# Minibinder design review: bacterial fatty acid metabolism regulator protein

The target was the bacterial fatty acid metabolism regulator protein.

Target sequence: MADHADAFADLDYNIFRGLAFASGNPIYGLILNGMKGLYTRIGRHYFANPEARSLALGFYHKIIVVMRAGRARPGV

Starting binder: MSLEEEFERAVEKRSRDGDLKAEAEFVKKLYDKVGGDEAGPLAATAFYLIELAKEAKSSRDRETAFLLADNLLKFLIDYAESR

A model of the two together, with the target as the first chain:
């Protein structure tokens, strides 16, 4: 039986780790790297609720759009 | 008032007024609730992220710290209310 909560916690971790590294300040990536196991274990509990998964998908869509839109600016 | 409502109010004060006091107090409250078990280090991390946001030199740095902290706080609220 597939465990959607486990898979979603892993997905969520990788998205926020990507956000941390995209910030340009390495401290955030180091923090996320150091807490992967705890993050995903506690996150699995949170993502057992399908409403939590749905809310997170909407958020991921928003941050991915912002990241893509902000990358290629003329003159910068 | 539920933890989720309290958190949402604190984030609203940050977003509307730039006021971090309510969110910092909320993080301390969560740490008091979960600091003695497996979620404690995550609560401490959320606290440190809020402190980093206060000292951030750019808006991107500050917003990254807030997004990470807010996400950890969502996890911690669920954890605390499930015990």
């Amino acid at each position: 039986m597939a465990d959607h909560a486990d898979a979603f916690a892993d997905l969520d971790y990788n998205i926020f780790r990507g956000l941390a590294f995209a910030s340009g300040n390495p401290i955030y990536g180091l923090i996320l790297n150091g807490m992967k196991g705890l993050y995903t274990r506690i996150g699995r509990h949170y993502f057992a609720n399908p409403e939590a998964r749905s809310l997170a998908l909407g958020f991921y869509h928003k941050i991915i759009v912002v990241m893509r839109a902000g990358r290629a600016r003329p003159g910068v | 008032m539920s933890l989720e409502e309290e958190f949402e109010r604190a984030v609203e004060k940050r977003s509307r007024d730039g006021d971090l006091k309510a969110e910092a107090e909320f993080v301390k409250k969560l740490y008091d609730k979960v600091g003695g078990d497996e979620a404690g280090p995550l609560a401490a991390t959320a606290f440190y992220l809020i402190e980093l946001a206060k000292e951030a030199k750019s808006s991107r740095d500050r917003e990254t710290a807030f997004l990470l902290a807010d996400n950890l706080l969502k996890f911690l609220i669920d954890y605390a209310e499930s015990r």

All structures and outcomes were computed rather than measured, with each effect judged by comparing predicted interfaces.

## p.Ala39Gly + p.Leu68Lys

Binder Ala39, in helix 3, grazed target Ile42, while binder Leu68, in helix 4, sat against target Phe16, Tyr28 and Leu32. These swaps seemed to leave predicted affinity far lower than that of the starting design, which remained the reference. No reliable binding pose emerged. Burying a charged lysine among hydrophobic side chains was the likely cost, although glycine may also have weakened helix 3.

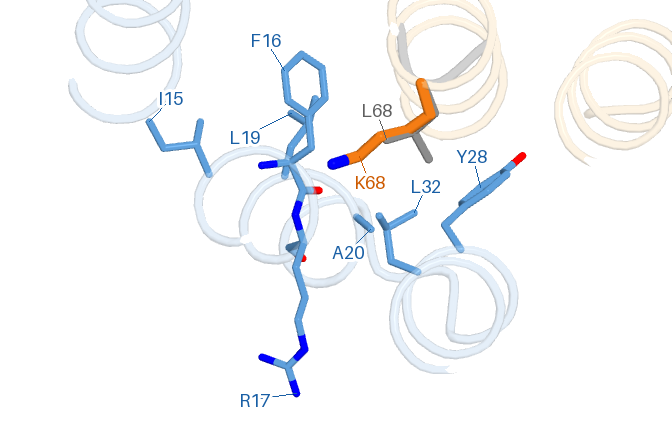
Binder p.Leu68Lys overlaid on the reference pose near target Phe16, Tyr28 and Leu32, with the old side chain gray, the new one orange and target residues blue. Only one of the repeated predictions is pictured each time, with dashes for its possible hydrogen bonds; the discussion ignores those that don't recur across predictions.

## p.Leu42Val + p.Asp78Ser

Binder Leu42, in helix 3, touched target Leu38 and Ile42; binder Asp78, in helix 4, hydrogen-bonded to target His45 and touched Tyr46. With both swaps in place, binding was expected to increase, and this candidate became the reference. Val42 kept its partners and added target Met35. Ser78 stayed against target Tyr46 and bonded to the backbone of His45, a residue that binder Tyr79 now touched too. The smaller side chains may have let the helices settle closer.

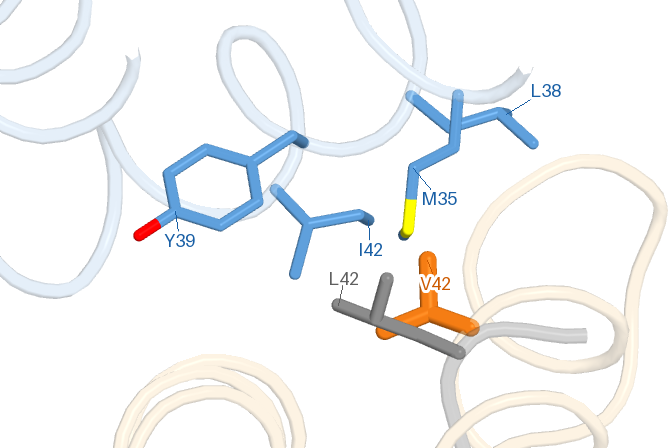
Binder p.Leu42Val beside target Met35, Leu38 and Ile42.

## p.Glu38Gln + p.Asn71Leu

Binder Glu38, in helix 3, formed a salt bridge with target Arg41. Binder Asn71, in helix 4, hydrogen-bonded to target Asp12 and Tyr39 and touched Phe16. The model reported severely impaired binding and could not place the binder with confidence. Leucine's side chain cannot make those hydrogen bonds, a plausible cause, though the glutamate's charge was lost too.

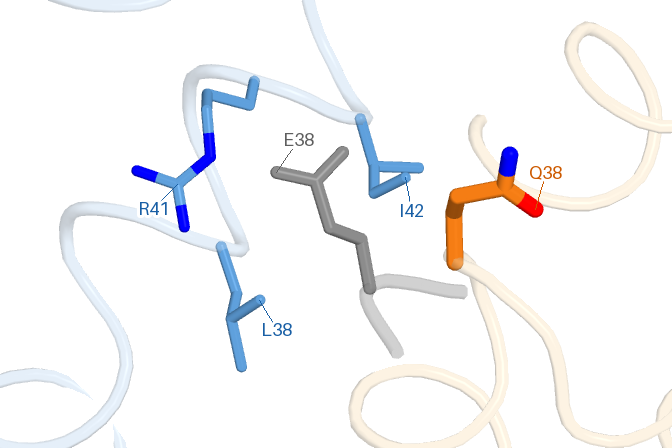
Binder p.Glu38Gln overlaid on the reference pose near target Leu38, Arg41 and Ile42.

## p.Asn71Ser + p.Tyr79His

Binder Asn71 linked target Asp12 and Tyr39, and binder Tyr79 lay against target Ile42 and His45. Following these swaps, the binder was predicted to hold far less tightly, and its placement was uncertain. Serine may have been too short to span both partners, while histidine offered less hydrophobic surface than tyrosine.

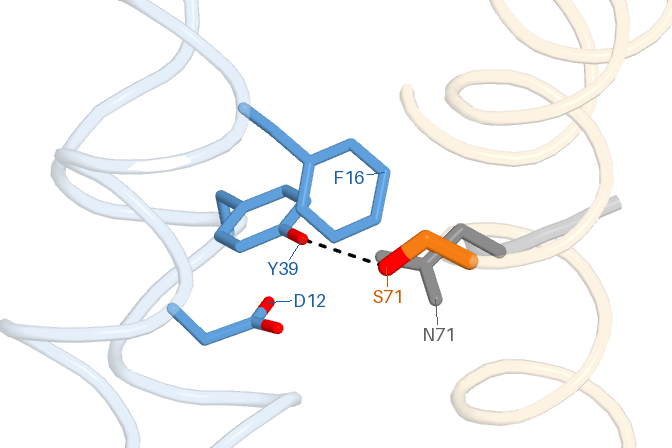
Binder p.Asn71Ser beside target Asp12, Phe16 and Tyr39.

## p.Val42Trp + p.Asp61Leu

Binder Val42 nestled among target Met35, Leu38 and Ile42; binder Asp61, in helix 4, hydrogen-bonded to target Asn25 and Tyr28. This candidate performed far worse than the reference in prediction, yielding no dependable pose. Tryptophan probably overfilled its site, and leucine removed a polar group beside the target loop.

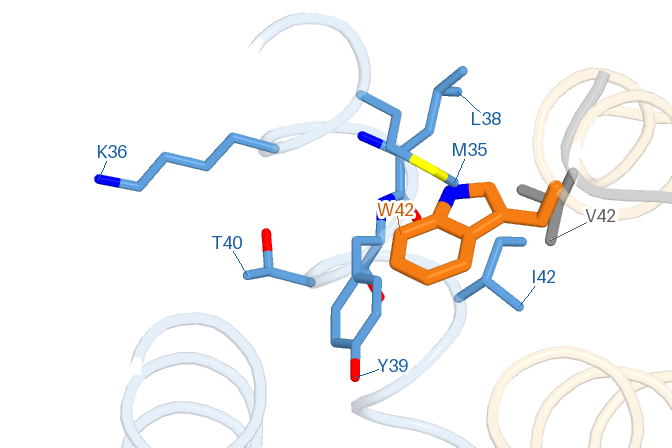
Binder p.Val42Trp overlaid on the reference pose near target Met35, Leu38 and Ile42.

## p.Ala65Val + p.Asn71Phe

Binder Ala65 touched target Tyr28, and binder Asn71 bonded to target Asp12 and Tyr39. The pair amounted to a major downgrade in predicted binding, with no trustworthy contacts to inspect. Phenylalanine could not replace the hydrogen bonds, and either larger side chain may have crowded the interface.

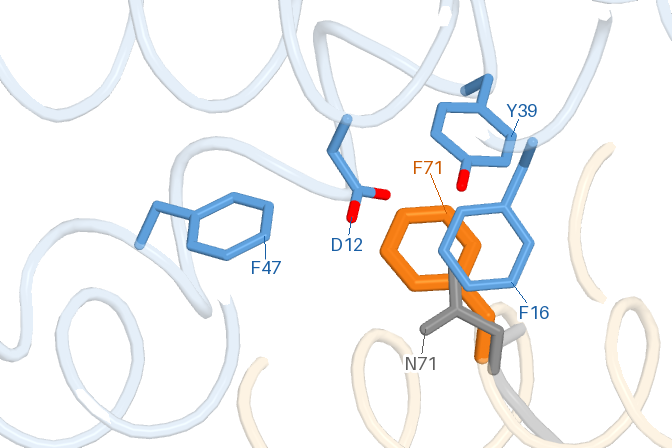
Binder p.Asn71Phe overlaid on the reference pose near target Asp12, Phe16 and Tyr39.

## p.Leu49Phe + p.Asp61Glu

Binder Leu49, in helix 3, touched only target Tyr28, while binder Asp61 hydrogen-bonded to target Asn25 and Tyr28. The swaps appeared to leave predicted affinity higher, and both were carried into the new reference.

Phe49 spread across target Tyr28, Ile31 and Leu32. Glu61 lay along target Gly24, Asn25 and Tyr28, keeping only the backbone hydrogen bond to Tyr28. Nearby, binder Leu52 gained target Tyr28, binder Leu68 reached target Ala20, and binder Arg60 bonded to the backbone of target Ala22. Broader packing probably outweighed the lost hydrogen bonds, though neither swap was tested alone.

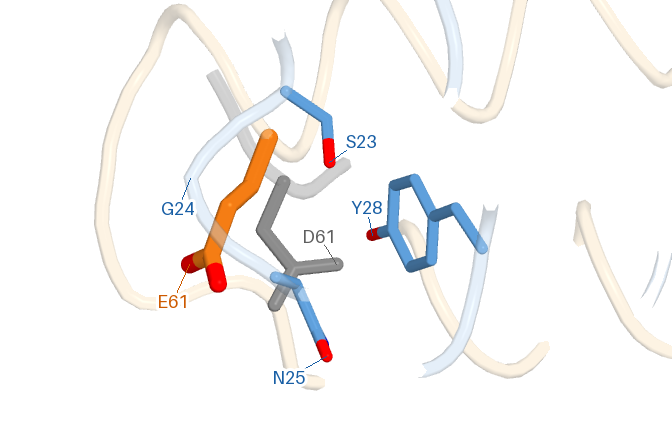
Binder p.Asp61Glu beside target Gly24, Asn25 and Tyr28.

## p.Glu38Ile + p.Leu68Gln

Binder Glu38 paired with target Arg41, and binder Leu68 was surrounded by target Phe16, Ala20, Tyr28 and Leu32. Once both were replaced, binding was expected to fall sharply, and no convincing complex formed. As with lysine earlier, a polar group at binder position 68 probably suited its hydrophobic surroundings poorly.

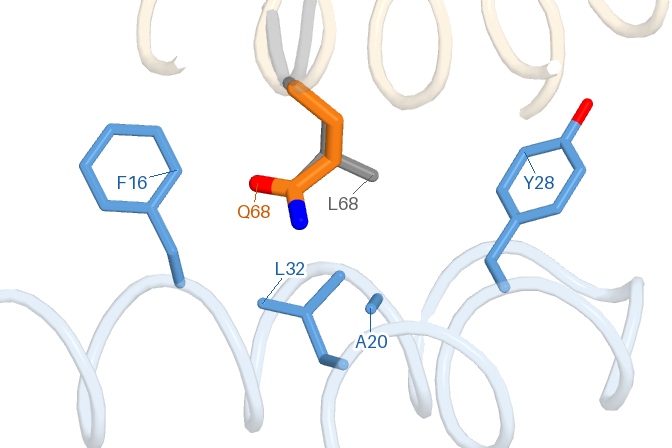
Binder p.Leu68Gln overlaid on the reference pose near target Phe16, Ala20, Tyr28 and Leu32.

## p.Glu38Phe + p.Thr45Leu

Binder Glu38 touched target Leu38 alongside its salt bridge, and binder Thr45 touched target Met35. Modelled binding came out essentially unaltered, so the reference stood. Phe38 covered target Leu38, Arg41 and Ile42, and Leu45 kept its partner, but hydrogen bonds to target Asp12 and His45 disappeared. Added packing may have offset the polar losses, suggesting that the salt bridge was replaceable.

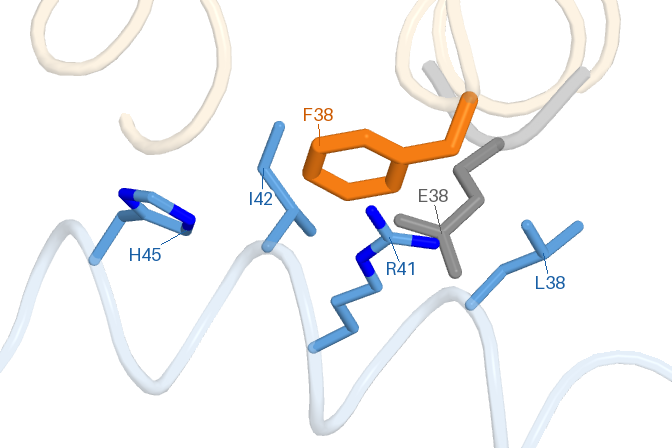
Binder p.Glu38Phe beside target Leu38, Arg41 and Ile42.

## p.Thr45Val + p.Lys74Arg

Binder Thr45 met target Met35, and binder Lys74 rested on target Tyr46. After these swaps, the binder was predicted to hold about as tightly as the reference, which was retained. Both new residues kept the same partners, probably because valine resembles threonine in shape and arginine preserves a long, positively charged side chain.

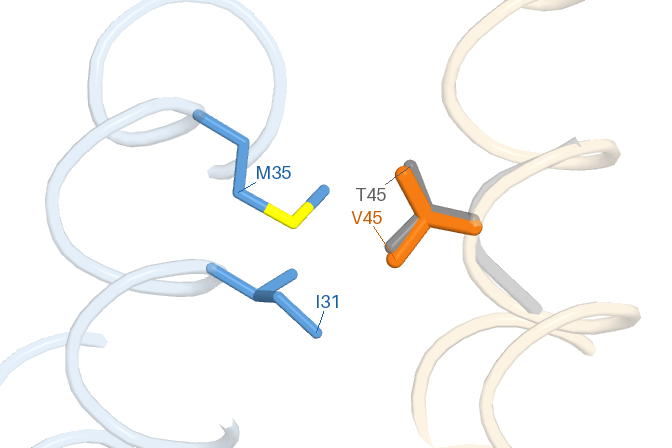
Binder p.Thr45Val beside target Ile31 and Met35.

## p.Leu67Val + p.Ser78Pro

Binder Leu67 touched target Phe59, and binder Ser78 bonded to the backbone of target His45. In prediction, this candidate fared worse than the reference. Val67 added target Phe16 and Leu19, but Pro78 lost the hydrogen bond and binder Leu68 slipped off target Leu32. Proline may have distorted helix 4; the missing bond was a weak explanation, since level candidates had lost it too.

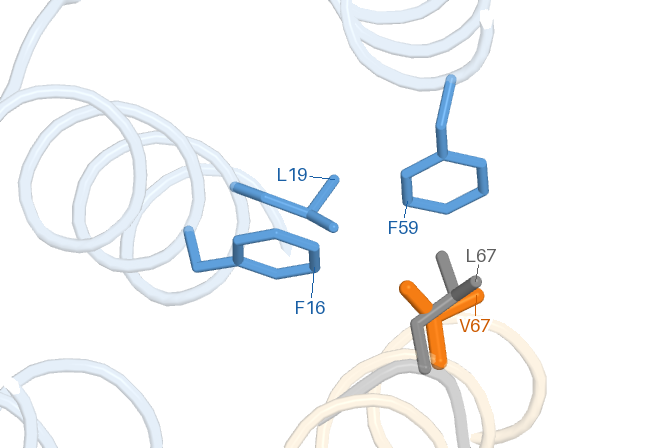
Binder p.Leu67Val beside target Phe16, Leu19 and Phe59.

## p.Asp37Val + p.Phe49His

Asp37, in a binder loop, only brushed target Leu38, whereas binder Phe49 covered target Tyr28, Ile31 and Leu32. Together the swaps represented a steep downgrade in predicted binding. Val37 stayed peripheral, and His49 kept only target Tyr28. A polar ring on this hydrophobic patch was the likelier cause, though an effect on the loop remained possible.

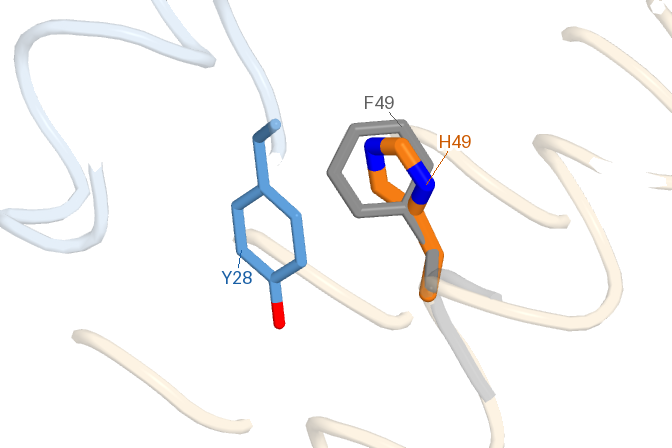
Binder p.Phe49His beside target Tyr28, with the earlier binder overlaid on the new pose.

## p.Phe49Ile + p.Lys74Arg

Binder Phe49 spanned target Tyr28, Ile31 and Leu32, and binder Lys74 touched target Tyr46. The pair seemed to leave predicted affinity where it was, and neither swap was kept. Ile49 touched only target Ile31, while Arg74 added target Phe59. Since Arg74 had already appeared in a level candidate, hydrophobic character probably mattered more than a ring at binder position 49.

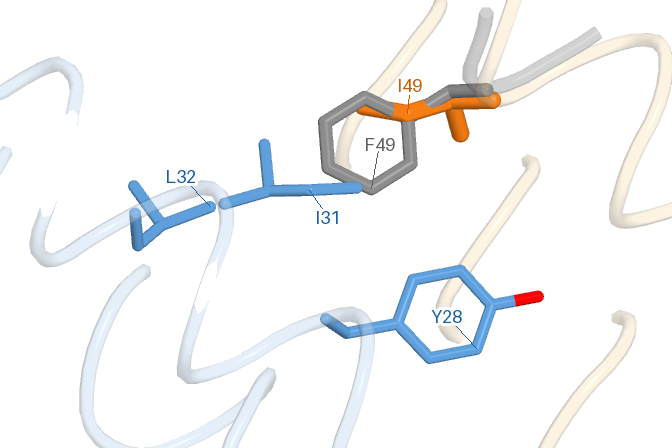
Binder p.Phe49Ile beside target Tyr28, Ile31 and Leu32.

## p.Glu61Val + p.Thr64Ile

Binder Glu61 lined target Gly24, Asn25 and Tyr28, and binder Thr64 touched target Ser23 and Tyr28. With these swaps, binding was expected to decrease. Ile64 added target Leu19, but Val61 lost the target loop residues Gly24 and Asn25, and binder Arg60 left target Ser23. This edge of the site may prefer polar side chains that reach the loop.

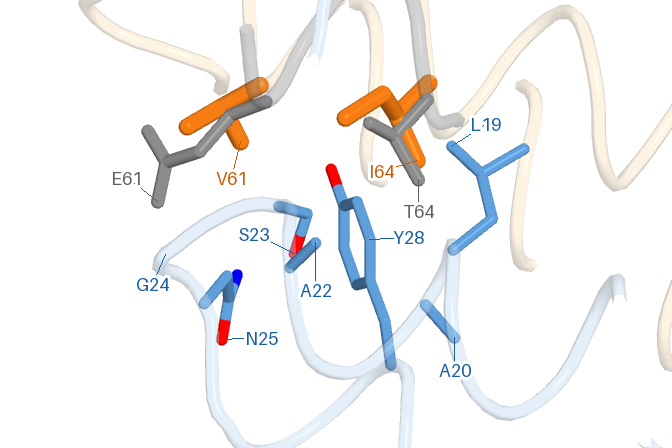
Binder p.Glu61Val + p.Thr64Ile beside target Leu19, Ser23, Gly24, Asn25 and Tyr28.

## p.Ala39Ile + p.Phe75Met

Binder Ala39 scarcely reached target Ile42, while binder Phe75 sat among target Tyr39, Gly43, Tyr46 and Phe47. The model returned roughly unchanged binding, and the reference stayed. Met75 exchanged target Gly43 and Phe47 for Ile42, and binder Ile39 engaged target Arg41 and Ile42. The new packing may have compensated for the missing ring.

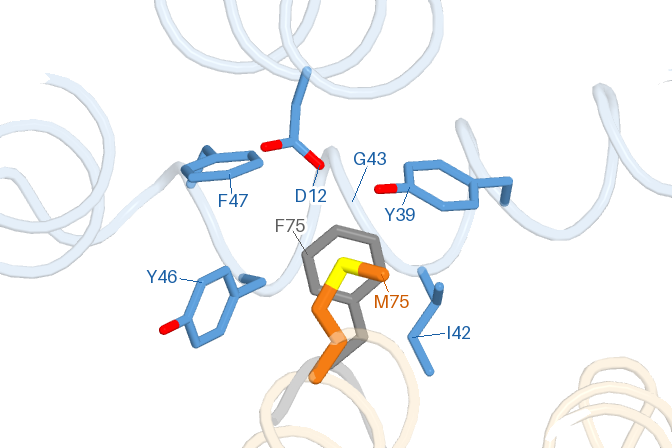
Binder p.Phe75Met beside target Tyr39, Ile42, Gly43, Tyr46 and Phe47.

## p.Lys74Phe + p.Tyr79Ser

Binder Lys74 touched target Tyr46, and binder Tyr79 covered target Ile42 and His45. Following the swaps, predicted binding was much weaker. Phe74 kept its partner, but Ser79 made no lasting contact, and hydrogen bonds to target Asp12 and His45 vanished. Losing the tyrosine's broad surface was the most plausible cause, though it was not isolated.

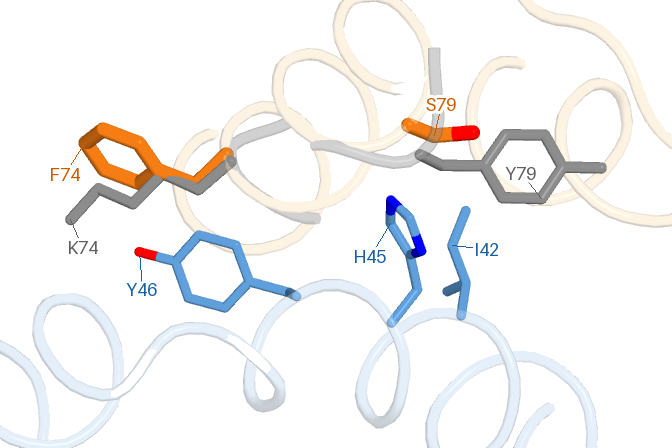
Binder p.Lys74Phe + p.Tyr79Ser beside target Ile42, His45 and Tyr46.

## p.Asn71Tyr + p.Leu72Val

Binder Asn71 bonded to target Asp12 and Tyr39, and binder Leu72 pressed against target Met35 and Tyr39. The candidate performed far below the reference in the model, and its pose was unresolved. Tyrosine was probably too bulky to reproduce asparagine's bonding geometry, and the shorter valine may have left a gap.

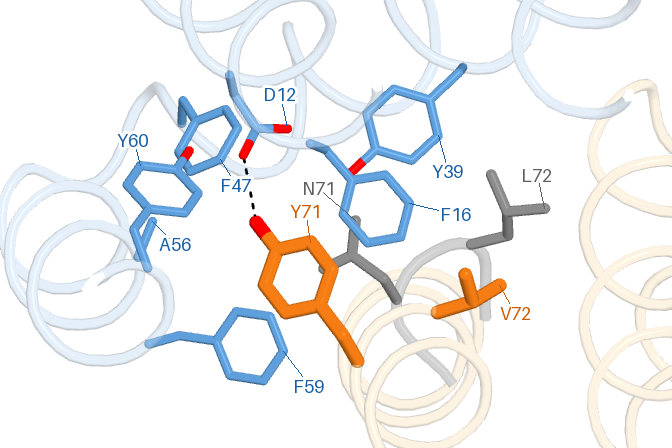
Binder p.Asn71Tyr + p.Leu72Val with target Asp12, Phe16, Tyr39 and Phe47.

## p.Ala39Asp + p.Val42Leu

Binder Ala39 skimmed target Ile42, and binder Val42 touched target Leu38 and Ile42. This pair counted as a downgrade in predicted binding. Asp39 found no stable partner, Leu42 kept valine's contacts, and binder Ser78 lost its bond to target His45. The contacts explained little, although the result agreed with the earlier gain when valine came in.

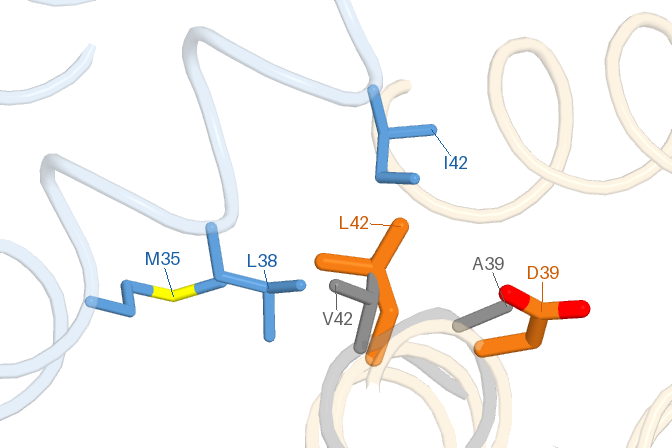
Binder p.Ala39Asp + p.Val42Leu beside target Met35, Leu38 and Ile42.

## p.Glu38Ala + p.Phe49Tyr

Binder Glu38 engaged target Leu38 and Arg41, and binder Phe49 covered target Tyr28, Ile31 and Leu32. These swaps appeared to leave predicted affinity much lower. Ala38 lost the salt bridge with no packing to replace it. Tyr49 bonded to the backbone of target Tyr28, but both it and binder Leu68 lost target Leu32, and binder Leu72 lost target Met35. The added hydroxyl may have disturbed the hydrophobic core, compounding the loss at binder position 38.

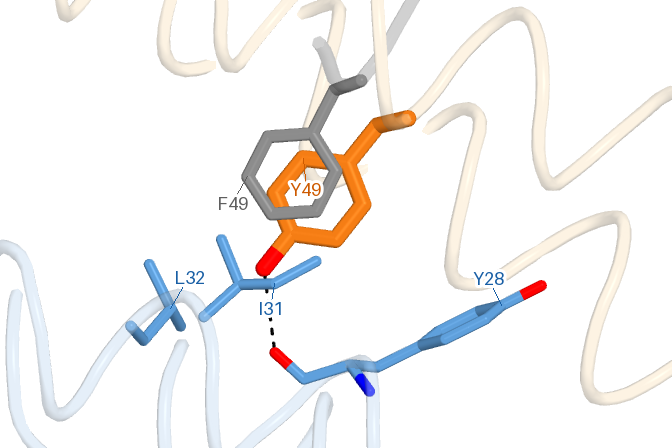
Binder p.Phe49Tyr beside target Tyr28, Ile31 and Leu32.

## p.Leu42Val + p.Leu49Phe + p.Asp61Glu + p.Asp78Ser

The best design carried these four swaps. Its predicted binding was far better than the starting binder's, and its interface was modelled with confidence.

Final binder: MSLEEEFERAVEKRSRDGDLKAEAEFVKKLYDKVGGDEAGPVAATAFYFIELAKEAKSSRERETAFLLADNLLKFLISYAESR

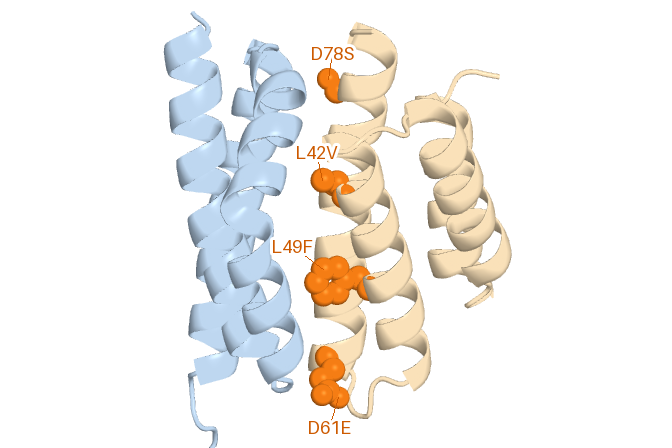
The final complex, with the target pale blue, the binder pale orange and the side chains changed from the start as orange spheres.

Because swaps always came in pairs, preferences at single positions remained inferences. The predictions favored a hydrophobic face on binder helices 3 and 4. Leu68 and a nonpolar residue at 49, phenylalanine or isoleucine, covered the patch around target Phe16, Tyr28, Ile31 and Leu32. Binder Leu72, Phe75, Tyr79 and a compact Val42 followed the target from Met35 to Phe47.

Among polar residues, the predictions favored binder Asn71 facing target Asp12 and Tyr39, as every candidate replacing it fared far worse. They also favored binder Glu61 along the target loop and a small Ser78 beside target His45. Binder position 38 worked with either a salt bridge to target Arg41 or broad aromatic packing, and there was room for valine or leucine at 45, arginine at 74 and methionine at 75.

The predictions disfavored candidates with polar groups at binder positions 49 or 68, extra bulk at 42, aliphatic residues at 61, proline at 78 or a smaller side chain at 79.